A protein that holds single-stranded DNA poses an awkward chemical problem: its surface mixes exposed aromatic rings with small polar groups and charges, and a binder must cover the rings without stranding the rest. The target here was an archaeal example, the single-stranded DNA binding protein Ssb-like OB fold domain-containing protein, and the binder was a nanobody. Every structure and binding outcome below came from computation, not experiment.

Target sequence: MNSSELKPRTAIPEIVLEIVSKAEPRKFATDKGSGKVCSCAGKDEAGEVSLSLWNEQCDQFNEGDVVKITDGWCTEYNGQLQVSTGRNGKIEKV

Starting nanobody: QVQLQESGGGLVQAGGSLRLSCAASGSGVSFLVLTWYRQAPGKQREWVATMFDFLPPEYASSVEGRFTLSRDNAKNTVYLQMNSLKPEDTAVYYCNLIQGSSEYWGQGTQVTVSS

Predicted structure:
Amino acid sequence: MNSSELKPRTAIPEIVLEIVSKAEPRKFATDKGSGKVCSCAGKDEAGEVSLSLWNEQCDQFNEGDVVKITDGWCTEYNGQLQVSTGRNGKIEKV
Amino acid sequence: QVQLQESGGGLVQAGGSLRLSCAASGSGVSFLVLTWYRQAPGKQREWVATMFDFLPPEYASSVEGRFTLSRDNAKNTVYLQMNSLKPEDTAVYYCNLIQGSSEYWGQGTQVTVSS
Repeated sequence: MNSSELKPRTAIPEIVLEIVSKAEPRKFATDKGSGKVCSCAGKDEAGEVSLSLWNEQCDQFNEGDVVKITDGWCTEYNGQLQVSTGRNGKIEKV
Repeated sequence: QVQLQESGGGLVQAGGSLRLSCAASGSGVSFLVLTWYRQAPGKQREWVATMFDFLPPEYASSVEGRFTLSRDNAKNTVYLQMNSLKPEDTAVYYCNLIQGSSEYWGQGTQVTVSS
């Protein structure tokens, strides 16, 4: 699917995005431990969408990389959609 | 600095519903990780549910299928919709926000479920 087809609070079977920007990591903690998240802008032929990398993903992927997310997750914040792997999704360079 | 205020608690019959609110105020509010906890008298604080800005929400097994997180970003408010309430859900409910390296707590709101 492409970025124009995303819907909030839905799973993403597959999407391919180029990372065009990557912000500094933000730390978080839960009752299960701590982690970090990096807010990114990703693009495809249909447009731009926010992409969140988390934990080790923040260290593995950078601006200019083209990534494929499989079984991802789409959320919405302030009217903007965000893509991530969710808990069970996968991300890889293509 | 962020301040959190819970509301929406009260007395409800078993099987009923309540919607709790956690309203955030202050400069630079962002809901990175917001967690609901609850504590009944004489018991340890229990994790209930967590909302992320980047992941699906998580729920404790004791509430999954009955409680639902949602948010209204224009009001900087997260909601906990509690359906099919049971007497064992009786507790003071607290919201907790982690934003950057800072952690914030509300004062709590009492939920009482009568049989």

Both chains are numbered sequentially, without an antibody scheme, and edits always refer to the nanobody. The starting sequence, which could not be placed on the target with confidence, was the first working design.

## Round 1

F31Y/L32V/G100S decreased predicted affinity. Neither parent nor variant had a reliable pose, so these CDR1 and CDR3 changes could not be interpreted through contacts.

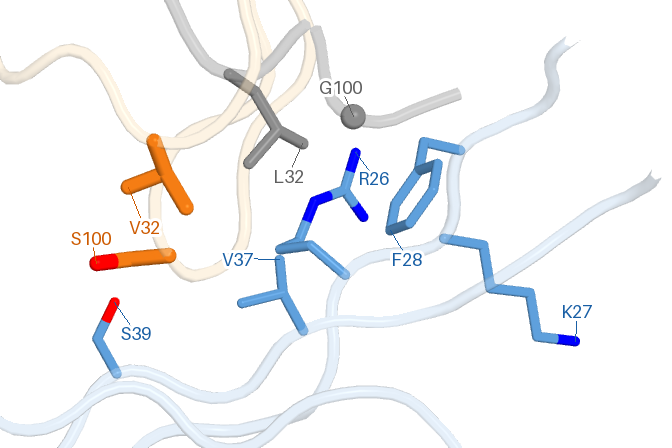
L32V and G100S near target F28, V37 and S39, with old side chains gray, new ones orange and target residues blue. In every panel, a dashed line is a polar contact in that particular model; the text goes by what most predictions agree on, which may be fewer bonds.

## Round 2

With F31S/D53E/G100S, computed binding went down. The edits removed a CDR1 ring and lengthened a CDR2 acid, but the docking stayed uncertain.

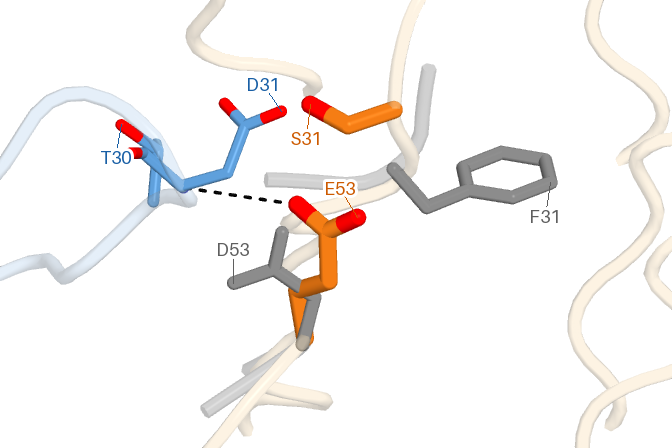
D53E and F31S near target T30 and D31, the old binder overlaid on the new pose.

## Round 3

F54R was computed to be unfavorable. It exchanged a hydrophobic CDR2 ring for a flexible cation, again without a trustworthy pose to explain the result.

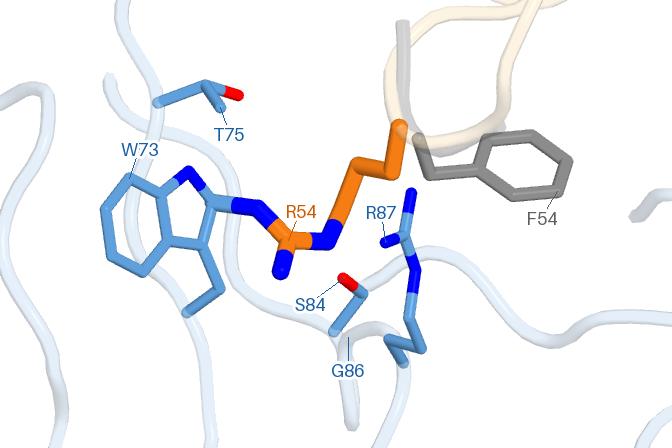
F54R near target W73, T75 and S84, the old binder overlaid on the new pose.

## Round 4

L32Y/F54Y/I98V gave a predicted loss. Two new tyrosines and a shorter CDR3 side chain left the binding mode unresolved.

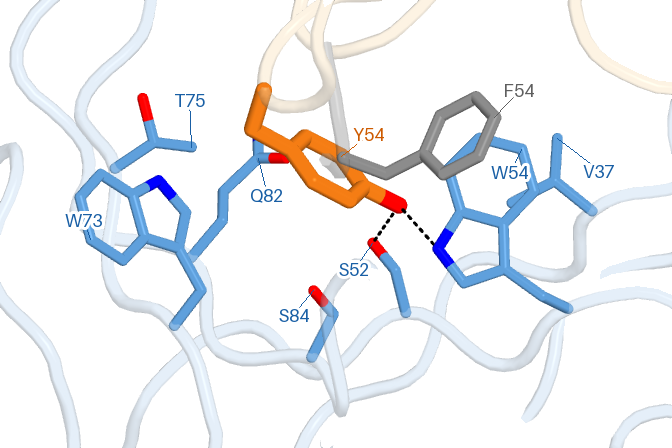
F54Y with target W54, W73 and T75.

## Round 5

The S30G/V33A/D53G variant was predicted to bind more weakly. All three side chains shrank, no credible pose emerged, and the starting sequence remained the working design.

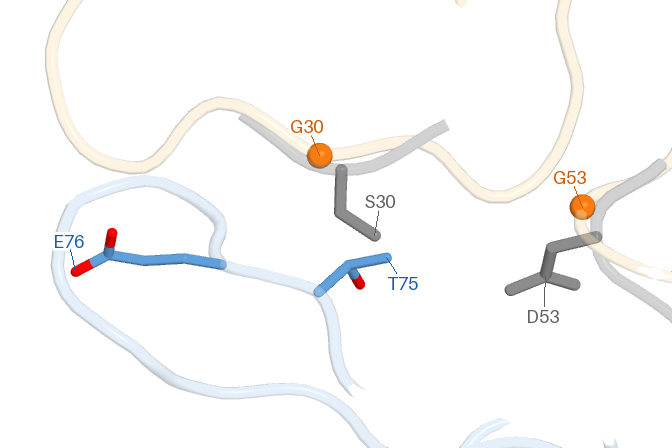
S30G and D53G near target T75 and E76, the old binder overlaid on the new pose.

## Round 6

D53Q/L55F/E58D increased predicted affinity greatly and became the working design. A confident pose appeared, with all three CDR2 positions near the target. Neutral Q53 rested against target T75, while F55 lay against target W54, G86 and R87, where a ring could plausibly exploit both tryptophan and arginine. D58 sat less comfortably, close to the like charge of target D31. No single edit could be credited.

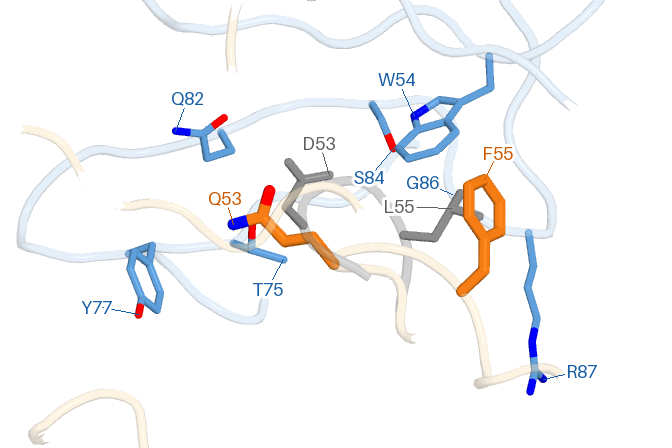
L55F and D53Q with target W54, T75, G86 and R87.

## Round 7

F31Y/Q53D/P56G brought a large predicted loss. The binder's F31 had leaned on target Y77, whereas tyrosine found no lasting partner. G56 only grazed target R87, which proline had packed against, and binder F54 lost target Q82 and V83. D53 gained a hydrogen bond to target T75, but that apparently could not offset the lost packing.

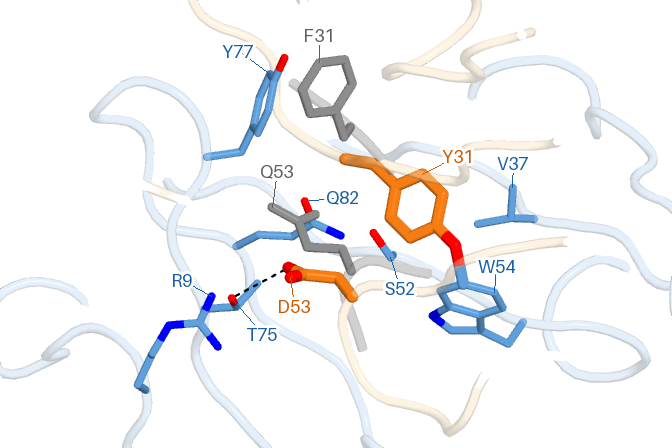
Q53D and F31Y with target T75, Y77 and Q82.

## Round 8

Computed binding went up with S102G, which was carried forward. This CDR3 position only brushed target R26 before and after, and the binder's V29 backbone lost a hydrogen bond to target N78. The contacts did not explain the gain.

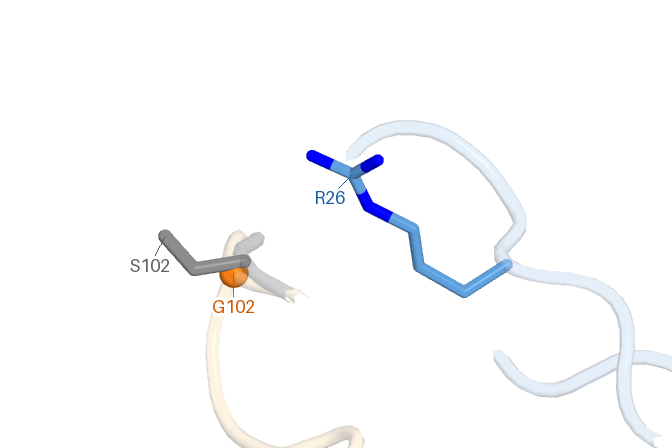
S102G beside target R26.

## Round 9

L32F/T50L/F54L was computed to be strongly unfavorable, and the pose became unreliable. Three sets of contacts were disturbed at once. Binder L32 had touched target V37 and W54, T50 had hydrogen-bonded to the target's A29 backbone, and F54 had nestled among target W54, W73, T75, Q82, V83 and S84. Leucine offers neither a hydroxyl nor a flat ring, a plausible source of trouble.

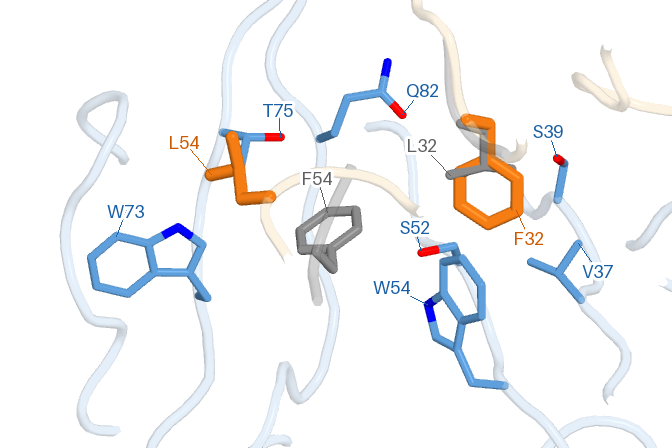
F54L and L32F near target V37, W54 and W73, the variant overlaid on the earlier pose.

## Round 10

Predicted affinity fell steeply with F31I/F54G/D58E. I31 still reached target Y77, but G54 left the ring's site nearly empty. E58 hydrogen-bonded to target T30 in place of the D31 backbone, and binder T50 lost its bond to target A29. New hydrogen bonds from binder S30 and Q53 seemed poor compensation.

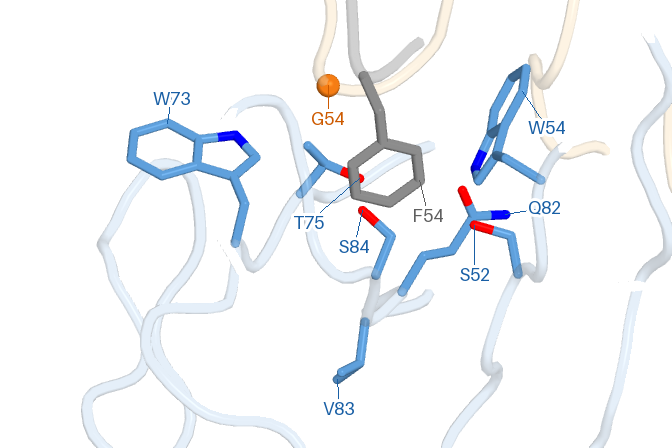
F54G with target W54, W73, Q82 and V83.

## Round 11

The F31I/F54N/D58T variant was predicted to bind far more weakly. N54 traded the ring's broad packing for a hydrogen bond to target S84. Binder I31, N73 and N76 all lost hold of target Y77. T58 touched target D31 without a competing charge, and binder E103 gained a salt bridge to target R26, yet the missing aromatic contacts probably mattered more.

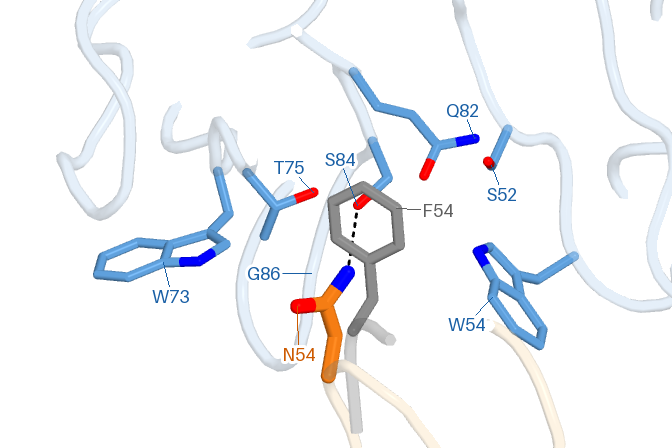
F54N with target W54, W73 and S84.

## Round 12

V29L/Y59F/G100K produced a predicted gain and became the working design. In CDR3, G100 had hydrogen-bonded through its backbone to target S39, while the long, polar K100 bonded to target S50 instead. L29 touched target Y77 more lightly than valine had, and position 59 stayed marginal. Binder Q53 also regained target T75. The lysine was a plausible contributor, though never tested alone.

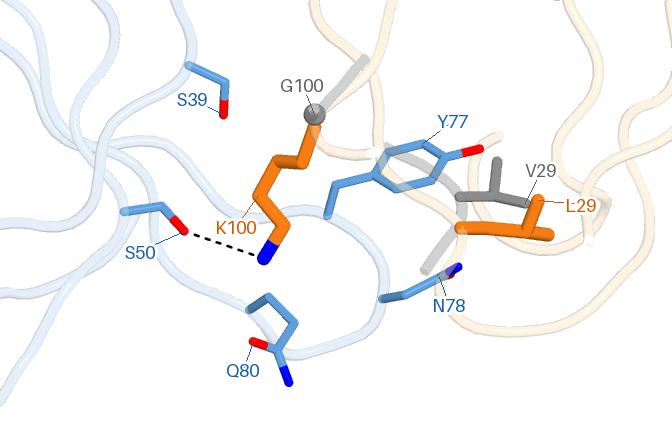
G100K and V29L with target S39, S50, Y77 and N78.

## Round 13

S30L/V33L/G102Y sent computed binding sharply down. L30 reached target Q80 and Q82, L33 kept valine's contacts with target F28 and W54, and Y102 still only skimmed target R26. Meanwhile, binder T50 and K100 lost their hydrogen bonds to target A29 and S50, respectively. The added bulk may have shifted the binder's seating.

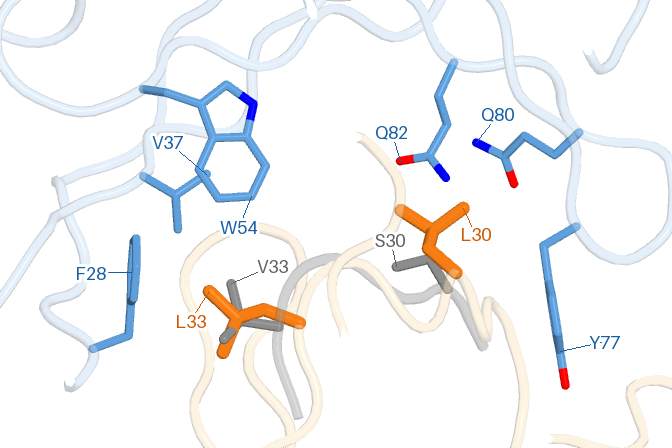
V33L and S30L with target F28, W54, Q80 and Q82.

## Round 14

A large predicted loss followed F54N/F55M/D58L. N54 hydrogen-bonded to target S84 but kept only part of the ring's packing. M55 retained target W54 while losing G86 and R87, and L58 gave up target D31. The two adjacent phenylalanines seemed to cover surface that these replacements could not.

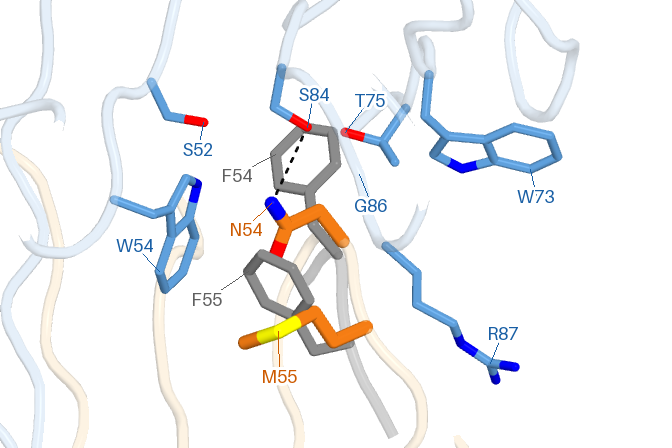
F54N and F55M with target W54, S84, G86 and R87.

## Round 15

F31I/P57N/D58E decreased predicted affinity markedly. I31 stayed on target Y77, and position 57 had no stable contact either way. As in round 10, E58 bonded to target T30, while framework W47 and CDR2 T50 lost target A29. The longer acid may have pried this edge apart, although both rounds also included F31I.

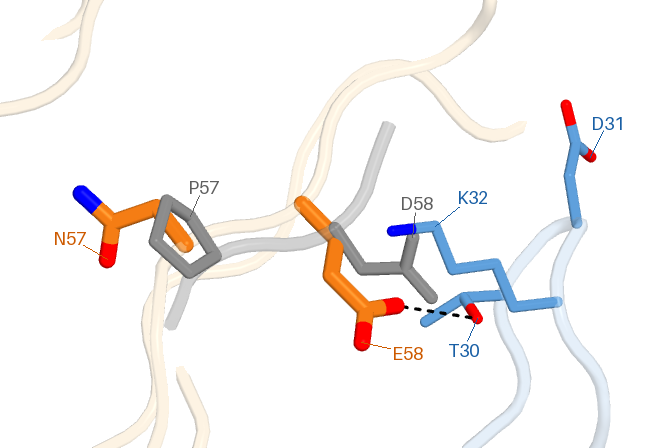
D58E and P57N with target T30, D31 and K32.

## Round 16

With L29Q/F31L/E103Y, computed binding dropped heavily and no dependable pose remained. The edits removed the ring that met target Y77 and the acid that lay against target R26. Either could have mattered, as could the more polar residue 29.

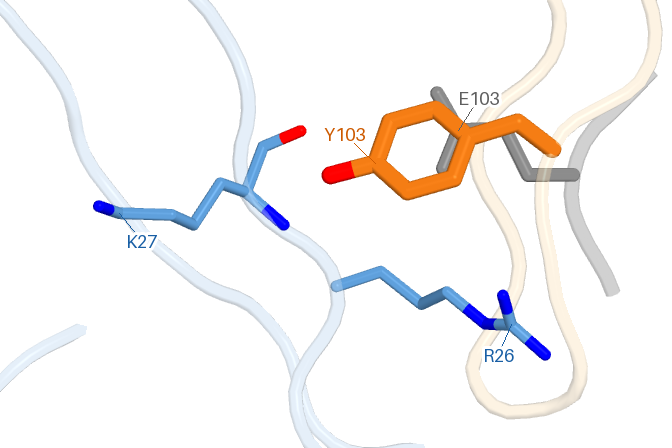
E103Y near target R26 and K27, the variant overlaid on the earlier pose.

## Round 17

L32H/F55L/D58S was computed to be highly unfavorable, also leaving the pose uncertain. Binder L32 and F55 had both packed against target W54, so making one polar and the other nonaromatic may have undermined that patch. The effect of replacing D58, beside target D31, could not be separated.

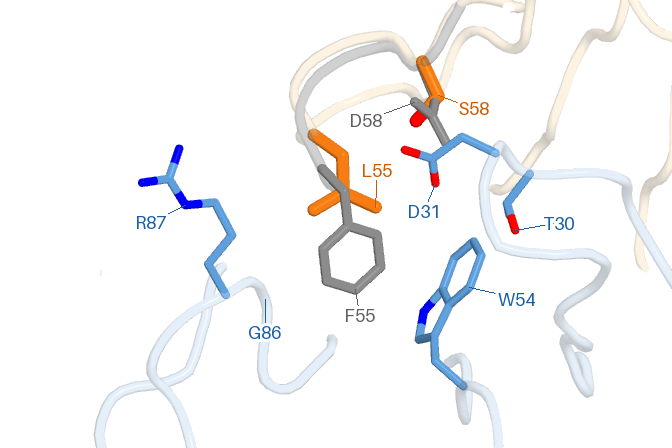
F55L and D58S near target D31, W54 and R87, the variant overlaid on the earlier pose.

## Round 18

F52P caused a large predicted loss. The binder's phenylalanine had bridged target F28 and W54, and proline reached only W54. Binder Q53 and N76 also lost contacts with target T75 and N78, respectively. In this setting, the smaller, backbone-constraining residue apparently fitted less well.

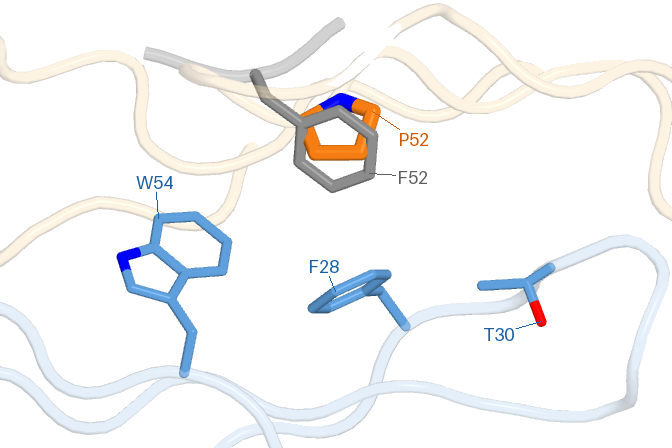
F52P with target F28, T30 and W54.

## Round 19

F52P/P57T/D58T increased predicted affinity and became the working design. P52 again touched only target W54, but now binder I98 covered target F28 and L32 regained target V37. T57 made no stable contact. T58 gave up a hydrogen bond to the target's D31 backbone but kept the packing, without the repulsion.

Since F52P alone had lost, the changes at 57 and 58 made the difference. Charge relief, or a loop better able to accommodate the moved proline, could explain it.

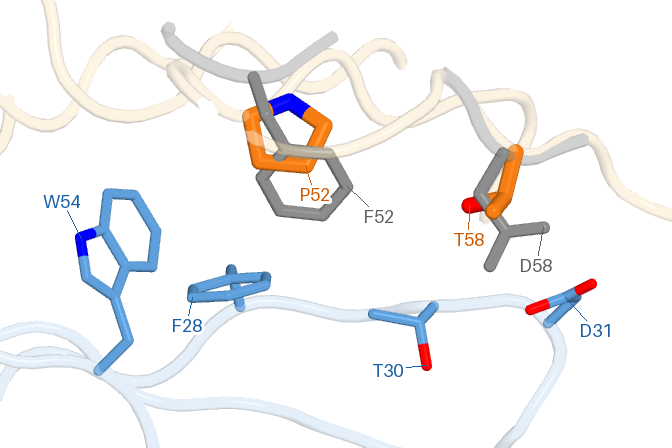
D58T and F52P with target F28, D31 and W54.

## What the target wants

The round 19 design was the best overall, with a confident modelled interface and far stronger predicted binding than the start. It carried V29L/F52P/D53Q/L55F/P57T/E58T/Y59F/G100K/S102G.

Final nanobody: QVQLQESGGGLVQAGGSLRLSCAASGSGLSFLVLTWYRQAPGKQREWVATMPQFFPTTFASSVEGRFTLSRDNAKNTVYLQMNSLKPEDTAVYYCNLIQKSGEYWGQGTQVTVSS

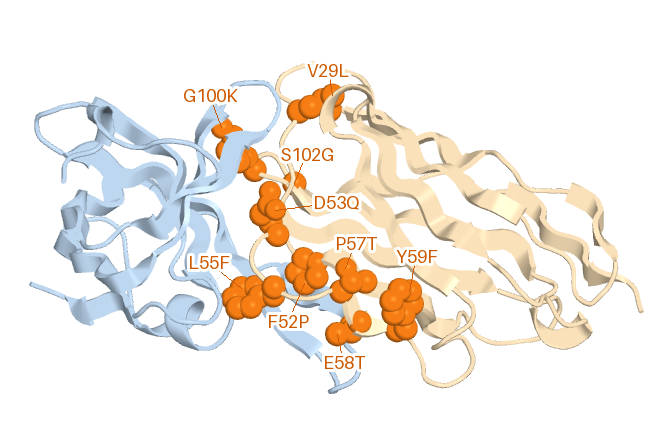
The final complex, with the target pale blue, the binder pale orange and side chains that differ from the start as orange spheres.

The predictions favor a hydrophobic core built around target W54. In the binder, CDR2 carries much of it: F54 among target W54, W73 and their neighbors, F55 between target W54 and R87, and P56 against target R87. Binder L32, V33 and I98 extend the cover over target V37 and F28, while F31 and framework N73 and N76 hold target Y77.

Around that core, the models favor polar partners on the binder: Q53 at target T75, a hydroxyl at 50 for the target's A29 backbone, K100 at target S50, and E103 near target R26. Beside target D31, a small neutral threonine at binder position 58 suited the final loop.

The predictions argue against replacing the binder's rings at 54 and 55, adding bulk at 30, 33 and 102 together, placing glutamate at 58, or introducing P52 without its companion edits. Most of this evidence came from combined edits, but extra hydrogen bonds repeatedly failed to rescue predicted affinity once aromatic packing was gone.